The target was ferredoxin: MGDRWHVEVDRSVCIGSAQCVHHAPDGFRLDTGRQSHPADPETDANESILAAAESCPVEAIVITLLGSGEPVFPPEE

The starting antibody Fv, numbered sequentially along each chain, was: VH: DVQLQESGPSLVKPSQTLSLTCSVTGDSIRRRGWSWIRKFPGNRLEYMGYVRRYGGNTYNPSLKSRISITRDTSKNQYYLDLNSVTTEDTATYYCANTHRGYWGQGTLVTVSA VL: DIVLTQSPATLSVTPGNSVSLSCRASQSIYESLHWYQQKSHESPRLLIKAADILESGIPSRFSGSGSGTDFTLSINSVETEDFGMYFCQQFVKHLMTFGGGTKLEIK

Folding the sequences together gives this model.
């Protein structure tokens, strides 16, 4: 039970980091150019997906609440 | 076309604070994280710290008690303050985003009595 | 801290020959490694992203390989413009580190 998330990876800043896959192997995959993609861009709230977003050194991952669009990560400034 | 430019003093006395500015054009500093890196005599590079897109910082532990990296999104600038400098802080200082290959031209700062 | 050890410290080469530069990490960094070139009086220039992705505008004689702890930058048929310092940089965690560098010089 929990919120539903929209997960997006900004491909303009994605540079082949495998950290997302290591933190959330069911939540992300790498393409042939080793860019990270969400496995399912609409998913249940997941601590491993949030940890992947928080640990990304290039800050490429954005998470919003499904439906409302309110930010989950990064927090609003 | 993103450009970074360091500005600040070229000579600082020991025990003073070294303060540098990075001016960024062609991109909004809100959209990315930004770093300070220095090159010592002898060609050794040191990653000093990073201000994150959402405002948090990560600092090199060897500098953590002396370093502050801040930003002003309205001026599209970010800053380095390094307190209590010694002659060992003499280096060329760069502002950068190392993931996109964006670097300023570098500024030599000499710490000397 | 993740320590990156570059070898050799200095590499002398005759233009036209090919070389390989090594970067070894103290623990696995997966593919999270950049290669940089720095010539005298210039800013660092990004060559290779994430172990093996050639940066736009970089000549194809440059290539990268490796994952985990062992990484190689290869320069096929070195040109005179290639002499200078080469650095690896890891980005597995928010605290990034550089290797000590390899100086590529004319033999």
């Amino acid at each position: 039970m929990g919120d539903r998330w929209h997960v997006e990876v900004d491909r303009s800043v994605c540079i082949g980091s495998a950290q997302c896959v290591h933190h959330a192997p069911d939540g992300f995959r790498l393409d042939t150019g080793r860019q990270s993609h969400p496995a399912d861009p609409e998913t249940d709230a997941n601590e491993s997906i949030l940890a992947a977003a928080e640990s990304c050194p290039v800050e490429a991952i954005v998470i919003t609440l499904l439906g409302s669009g309110e930010p989950v990560f990064p927090p609003e400034e | 076309d993103v450009q970074l430019q360091e500005s600040g003093p070229s000579l600082v006395k020991p025990s003073q604070t070294l303060s540098l500015t990075c001016s960024v054009t062609g991109d909004s500093i809100r959209r990315r994280g930004w770093s300070w890196i220095r090159k010592f005599p002898g060609n050794r590079l040191e990653y000093m710290g990073y201000v994150r897109r959402y405002g948090g910082n990560t600092y090199n532990p060897s500098l953590k008690s002396r370093i502050s990296i801040t930003r002003d999104t309205s001026k599209n600038q970010y800053y380095l303050d390094l307190n209590s400098v010694t002659t060992e802080d003499t280096a060329t200082y760069y502002c950068a985003n190392t993931h996109r290959g964006y670097w300023g031209q570098g500024t030599l700062v000499t710490v000397s009595a | 801290d993740i320590v990156l050890t570059q070898s050799p410290a200095t590499l002398s080469v005759t233009p036209g020959n090919s070389v390989s530069l090594s970067c070894r990490a103290s623990q696995s960094i997966y593919e999270s490694l950049h290669w940089y070139q720095q010539k005298s009086h210039e800013s660092p220039r990004l060559l290779i992203k994430a172990a093996d992705i050639l940066e736009s505008g970089i000549p194809s004689r440059f290539s990268g390989s490796g994952s985990g702890t062992d990484f190689t930058l290869s320069i096929n048929s070195v040109e005179t413009e290639d002499f200078g310092m080469y650095f690896c940089q890891q980005f597995v965690k928010h605290l990034m580190t550089f290797g000590g560098g390899t100086k590529l010089e004319i033999k």

All structures and changes in binding described here were predicted by computer, not measured in the laboratory.

The first candidate carried VH R32K, in CDR-H1, and its predicted affinity was essentially unchanged. The arginine had only grazed ferredoxin's Val13 and Glu59, and the lysine made no lasting contact, so there was apparently little to lose. The starting design was retained.

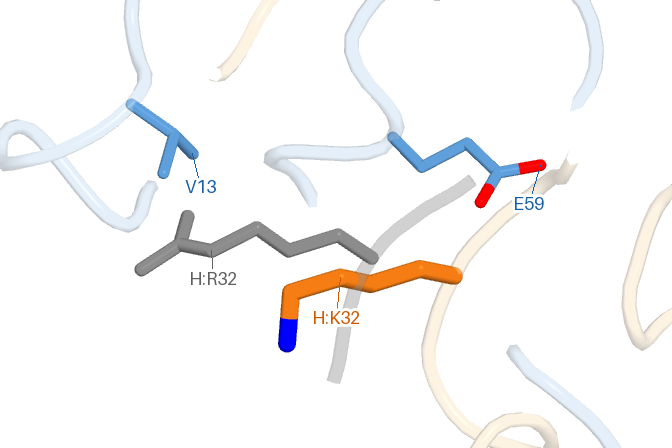
VH R32K near target Val13 and Glu59, with the old side chain in gray, the new one in orange and target residues in blue. Each close-up shows one of several predicted models, with close polar atoms joined by dashes; some don't hold up in repeat predictions, and the text doesn't count them.

With VH Y54F, in CDR-H2, computed binding went up. The tyrosine had rested against target Phe73 and Pro74. Phenylalanine kept these contacts and added both packing and a backbone hydrogen bond to target Glu59, while VH Arg53 settled against target Val13. Removing the hydroxyl probably let the ring sit more comfortably on this largely nonpolar patch. This became the best design so far.

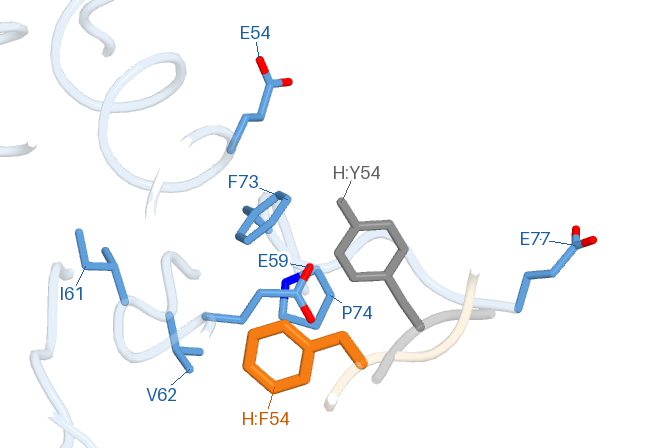
VH Y54F with target Glu59, Ile61, Val62, Phe73 and Pro74.

For VH R53I/VL F91M, predicted affinity was far lower. VH Arg53 had formed a salt bridge with target Asp10 and hydrogen bonds with Glu59, while VL Phe91, in CDR-L3, had covered target Ile15, Ser17 and Pro57. The candidate could not be placed reliably on ferredoxin. Loss of the charge, the ring or both may have been responsible, and neither mutation was kept.

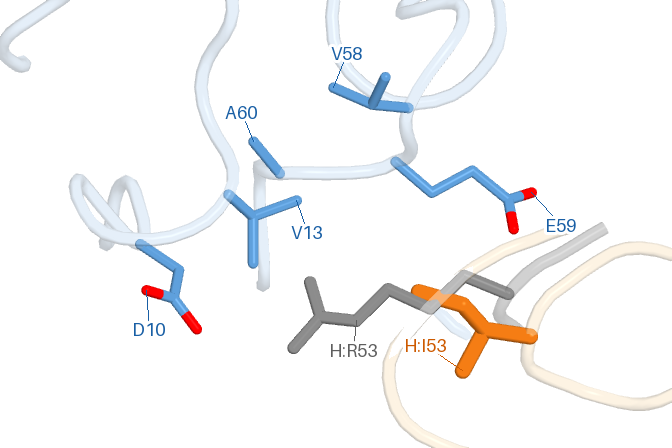
VH R53I, overlaid on the earlier design's pose, with target Asp10, Val13 and Glu59.

VH R52F, in CDR-H2, was expected to hurt binding and was set aside. The arginine had lain against target Glu59, and with phenylalanine the binding mode became uncertain. A nonpolar ring was presumably a poorer neighbor for the carboxylate than a flexible, positively charged side chain.

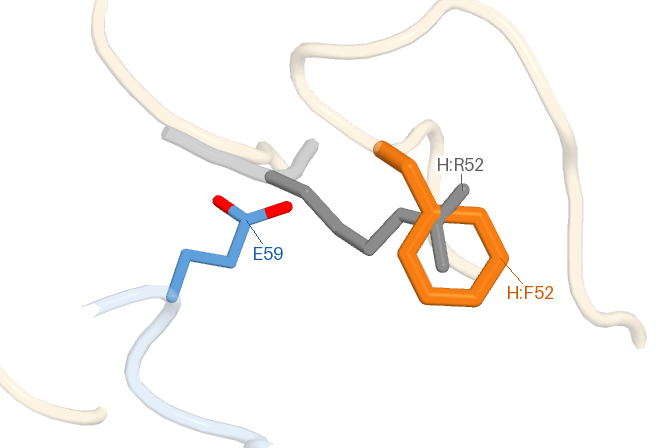
VH R52F beside target Glu59.

The pair VL S32T/V92Y left computed binding about level. In CDR-L1, threonine packed against target Gln19, which serine had only brushed. In CDR-L3, tyrosine made just a glancing contact with Gln19 and lacked the backbone hydrogen bond that valine had formed. A gain and a loss may have cancelled, and the pair was not carried forward.

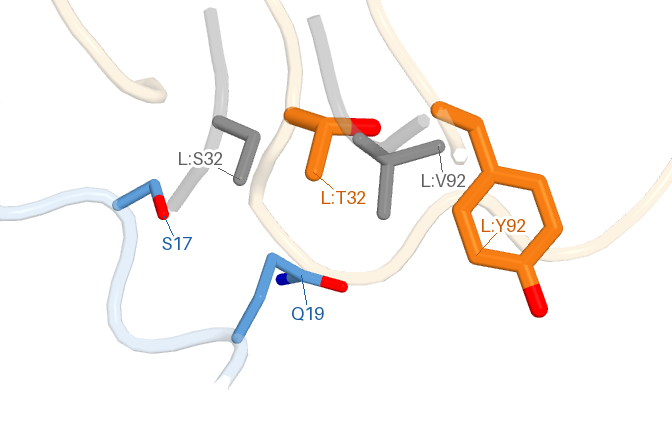
VL S32T/V92Y with target Ser17 and Gln19.

Predicted affinity increased with VL F91Y. The ring stayed on target Ile15 and Pro57 but gave up its contacts with Ser17 and Gln19. Elsewhere, VH Arg52 gained a salt bridge to target Glu59, VH His99 reached target Pro57, and VL His94 bonded to the backbone of target Cys56. Against this, VL Asp52 lost its salt bridge to target Arg34, and VL Val92 its hydrogen bond to target Gln19. The benefit may have come from a general resettling of the interface, since the added hydroxyl had no evident partner. The mutation joined VH Y54F in the best design so far.

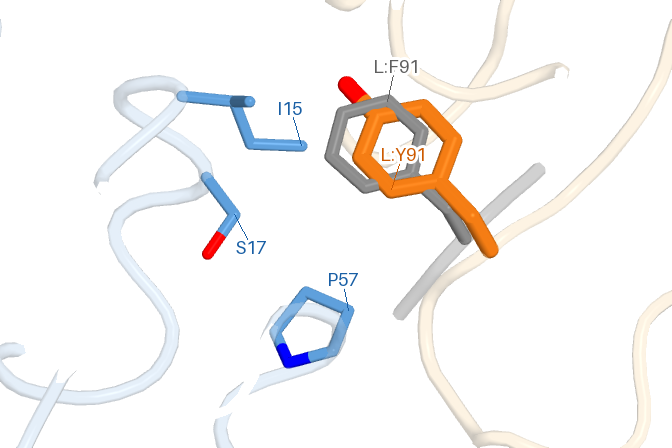
VL F91Y with target Ile15, Ser17 and Pro57.

VH F54L sent computed binding sharply down. Phenylalanine had spanned target Glu59, Phe73 and Pro74, whereas the leucine candidate yielded no dependable model of the complex. Hydrophobicity alone seemed insufficient here, perhaps because a branched side chain could not reproduce the flat face of a ring. Phenylalanine stayed.

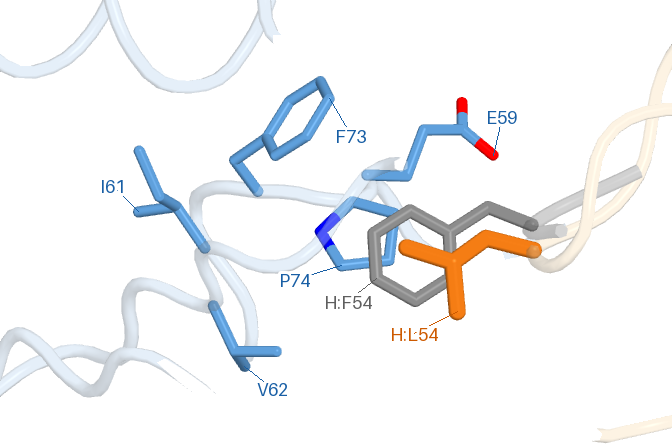
VH F54L with target Glu59, Ile61, Val62, Phe73 and Pro74.

In CDR-H3, VH R100Q lowered predicted affinity and was dropped. Arginine had hydrogen-bonded to the backbone of target Ser12 and Val13 and leaned on Ile15. Glutamine retained only a faint contact with Ile15. Although an amide can also donate hydrogen bonds, this shorter, neutral side chain probably lacked the reach to engage that loop.

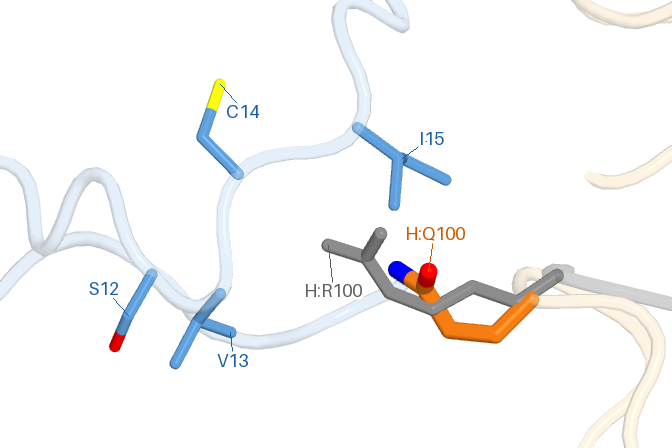
VH R100Q with target Ser12, Val13, Cys14 and Ile15.

The candidate VH R32L/VL Y30L made no appreciable difference to predicted affinity. VH Leu32 remained marginal, skimming target Val13 where arginine had skimmed Ser12. VL Leu30, in CDR-L1, lay against target His22 as tyrosine had, suggesting that an aliphatic group could serve there. VH Arg31 gained a hydrogen bond to the target Ser12 backbone, but VH His99 left target Pro57. The best design so far stood.

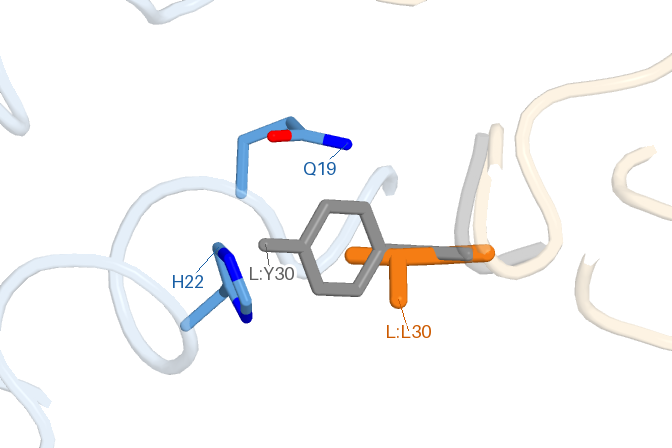
VL Y30L with target Gln19 and His22.

When VH F54W/VL E31N was introduced, predicted affinity decreased steeply. VH Phe54 had fitted against target Glu59, Phe73 and Pro74, and VL Glu31, in CDR-L1, had hydrogen-bonded to target His22. No trustworthy arrangement emerged for their replacements. The indole may have been too bulky, or asparagine a poor substitute for the longer, charged glutamate, but the effects could not be separated. Both mutations were discarded.

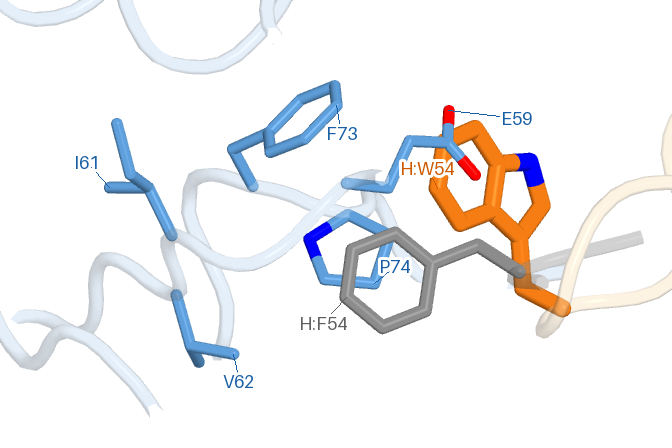
VH F54W, superimposed on the earlier design's pose, with target Glu59, Phe73 and Pro74.

Computed binding went down with VL Y30N, so tyrosine was retained. Asparagine still touched target His22, but a small polar amide likely offered the imidazole less packing surface than tyrosine or leucine had. The salt bridge between VH Arg52 and target Glu59 also disappeared, a change in the other chain that the local contacts did not explain.

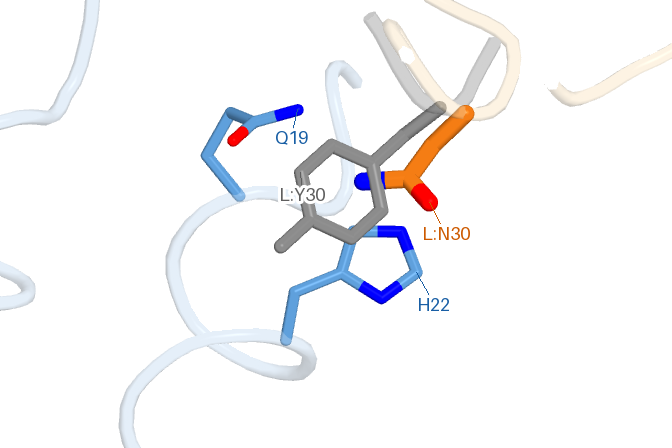
VL Y30N with target Gln19 and His22.

VL I53D, in CDR-L2, gave a lower predicted affinity. Isoleucine had made light contact with target Arg34. Aspartate formed no salt bridge with it, nor any other persistent contact. A nearby opposite charge was evidently not enough, possibly because the short side chain could not achieve the geometry for pairing. The mutation was not adopted.

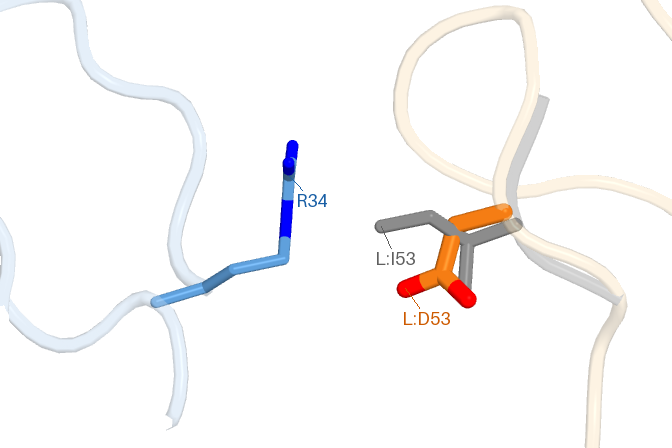
VL I53D near target Arg34.

Together, VH R31Y/F54L were expected to hurt binding severely. VH Arg31, in CDR-H1, had hydrogen-bonded to target Ser12, and VH Phe54 had covered target Phe73 and Pro74. The new complex was too uncertain to interpret. Because F54L alone had already caused a large predicted loss, this rejected candidate said little about R31Y.

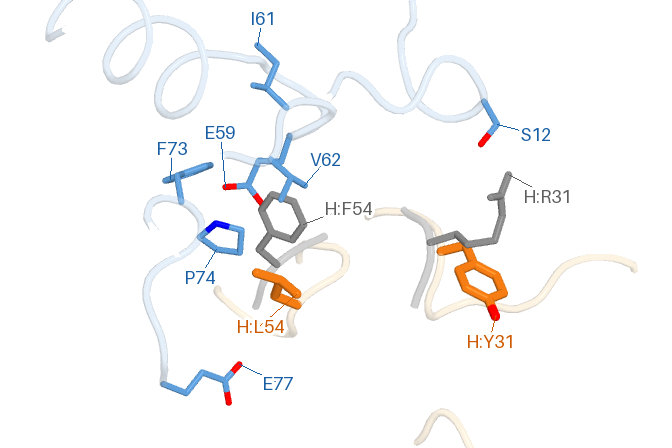
VH R31Y/F54L, overlaid on the earlier design's pose, with target Ser12, Glu59, Phe73 and Pro74.

With VH R52H/VL Y30I, predicted affinity was much lower. VH His52 made a hydrogen bond to target Glu59 in place of arginine's salt bridge and packing, and VL Ile30 failed to hold target His22. The antibody also shifted on ferredoxin: VH Arg32 replaced VH Arg53 as the partner of target Asp10, and VH Tyr50 moved from the target Pro57 backbone to Glu59. The new bonds apparently did not compensate for the old ones. Neither mutation could be singled out, and neither was kept.

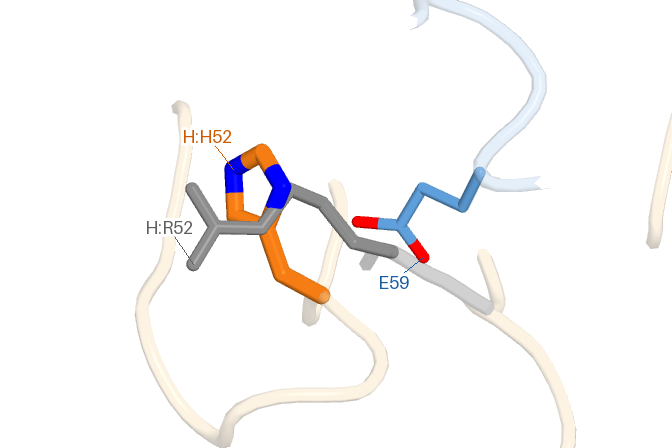
VH R52H beside target Glu59.

VH R31L decreased predicted affinity. Leucine, unable to form arginine's side-chain hydrogen bond to target Ser12, merely brushed Val13, and VH His99 lost its packing on target Pro57. This edge of the site seemed to favor a long hydrogen-bond donor, and arginine remained in place.

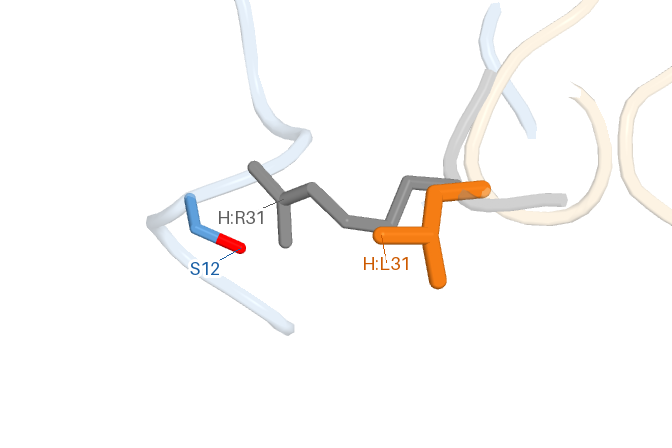
VH R31L near target Ser12.

For VH R32L/VL V92Y, computed binding went up greatly. VL Val92 had scarcely reached target Gln19 and Ser55, whereas tyrosine laid its broad side chain against Gln19 and His23 on a target helix. VL Tyr91 gained a backbone hydrogen bond to target Gln19 and VL Glu31 packed against target His22, although VL His94 lost its bond to target Cys56. VH Leu32 only grazed target Val13, but neighboring VH Arg31 again bonded to the target Ser12 backbone.

The contacts pointed toward the tyrosine, yet neither mutation had been tested alone, and each had appeared in a neutral pair. VL Tyr92 may have needed VL Tyr91 or Ser32, both absent from its earlier test, or the accompanying VH mutation. Both mutations entered the best design so far.

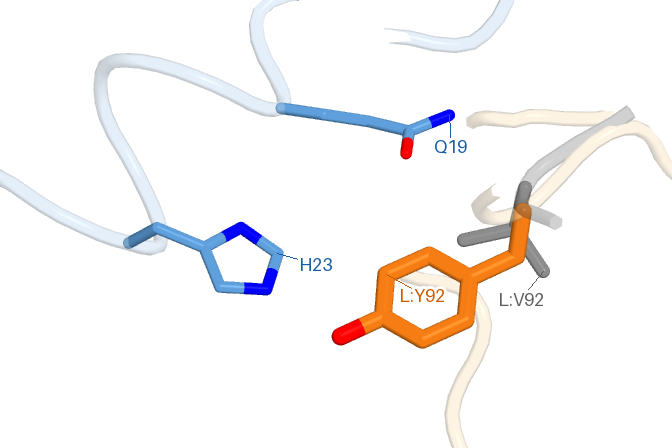
VL V92Y with target Gln19 and His23.

VH L32F/F54D brought a large decrease in predicted affinity. VH Phe32 packed against target Val13 more fully than leucine had. VH Asp54 touched target Phe73 and Pro75 but lost Glu59 and Pro74, and VH Arg52 no longer paired with target Glu59. A carboxylate beside an acidic residue and a nonpolar patch was a plausible cause, though a contribution from L32F could not be excluded. The pair was rejected.

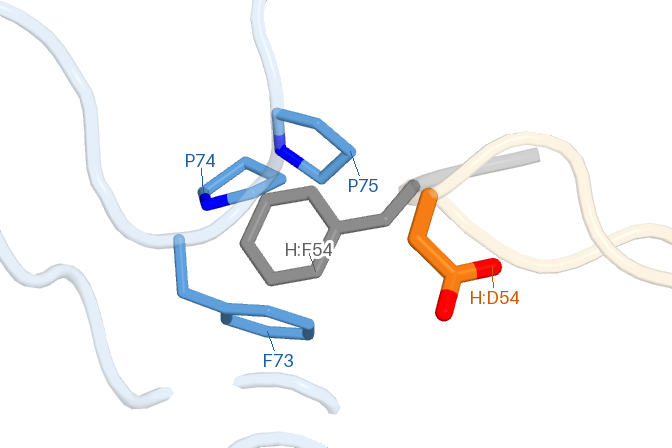
VH F54D with target Phe73, Pro74 and Pro75, the earlier binder overlaid on the new pose.

The best design overall carried VH R32L/Y54F and VL F91Y/V92Y. Its interface was modelled with confidence, and its predicted affinity was far higher than that of the start. Its sequence was: VH: DVQLQESGPSLVKPSQTLSLTCSVTGDSIRRLGWSWIRKFPGNRLEYMGYVRRFGGNTYNPSLKSRISITRDTSKNQYYLDLNSVTTEDTATYYCANTHRGYWGQGTLVTVSA VL: DIVLTQSPATLSVTPGNSVSLSCRASQSIYESLHWYQQKSHESPRLLIKAADILESGIPSRFSGSGSGTDFTLSINSVETEDFGMYFCQQYYKHLMTFGGGTKLEIK

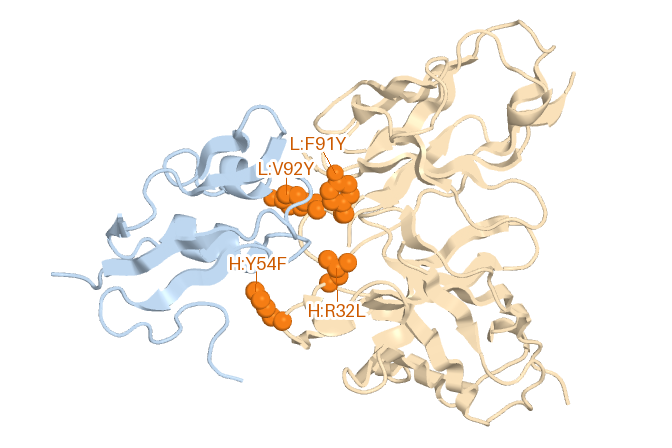
The whole final complex, with ferredoxin in pale blue, the antibody in pale orange and side chains that differ from the start as orange spheres.

On the VH side, the predictions favored long, positively charged hydrogen-bond donors next to one well-fitted ring. VH Arg52 and Arg53 paired with target Glu59 and Asp10, respectively, while VH Arg31 and Arg100 held the target loop around Ser12. At VH position 54, facing target Phe73 and Pro74, phenylalanine was preferred to tyrosine and strongly preferred to leucine. Tryptophan and aspartate also fared poorly there, though only tested alongside other mutations.

On the VL side, the predictions favored tyrosine at position 91 over target Ile15 and Pro57, and tyrosine at position 92, in company with VH Leu32, against target Gln19 and His23. VL position 30 appeared to need a packing surface for target His22, supplied by tyrosine or perhaps leucine. VH Tyr50, VH His99 and VL His94 also gathered around target Pro57 but were never varied. The changes to avoid, by these predictions, were replacing the hydrogen-bonding and ion-pairing arginines, altering the size or polarity of VH Phe54, and putting short polar side chains at VL positions 30 and 53.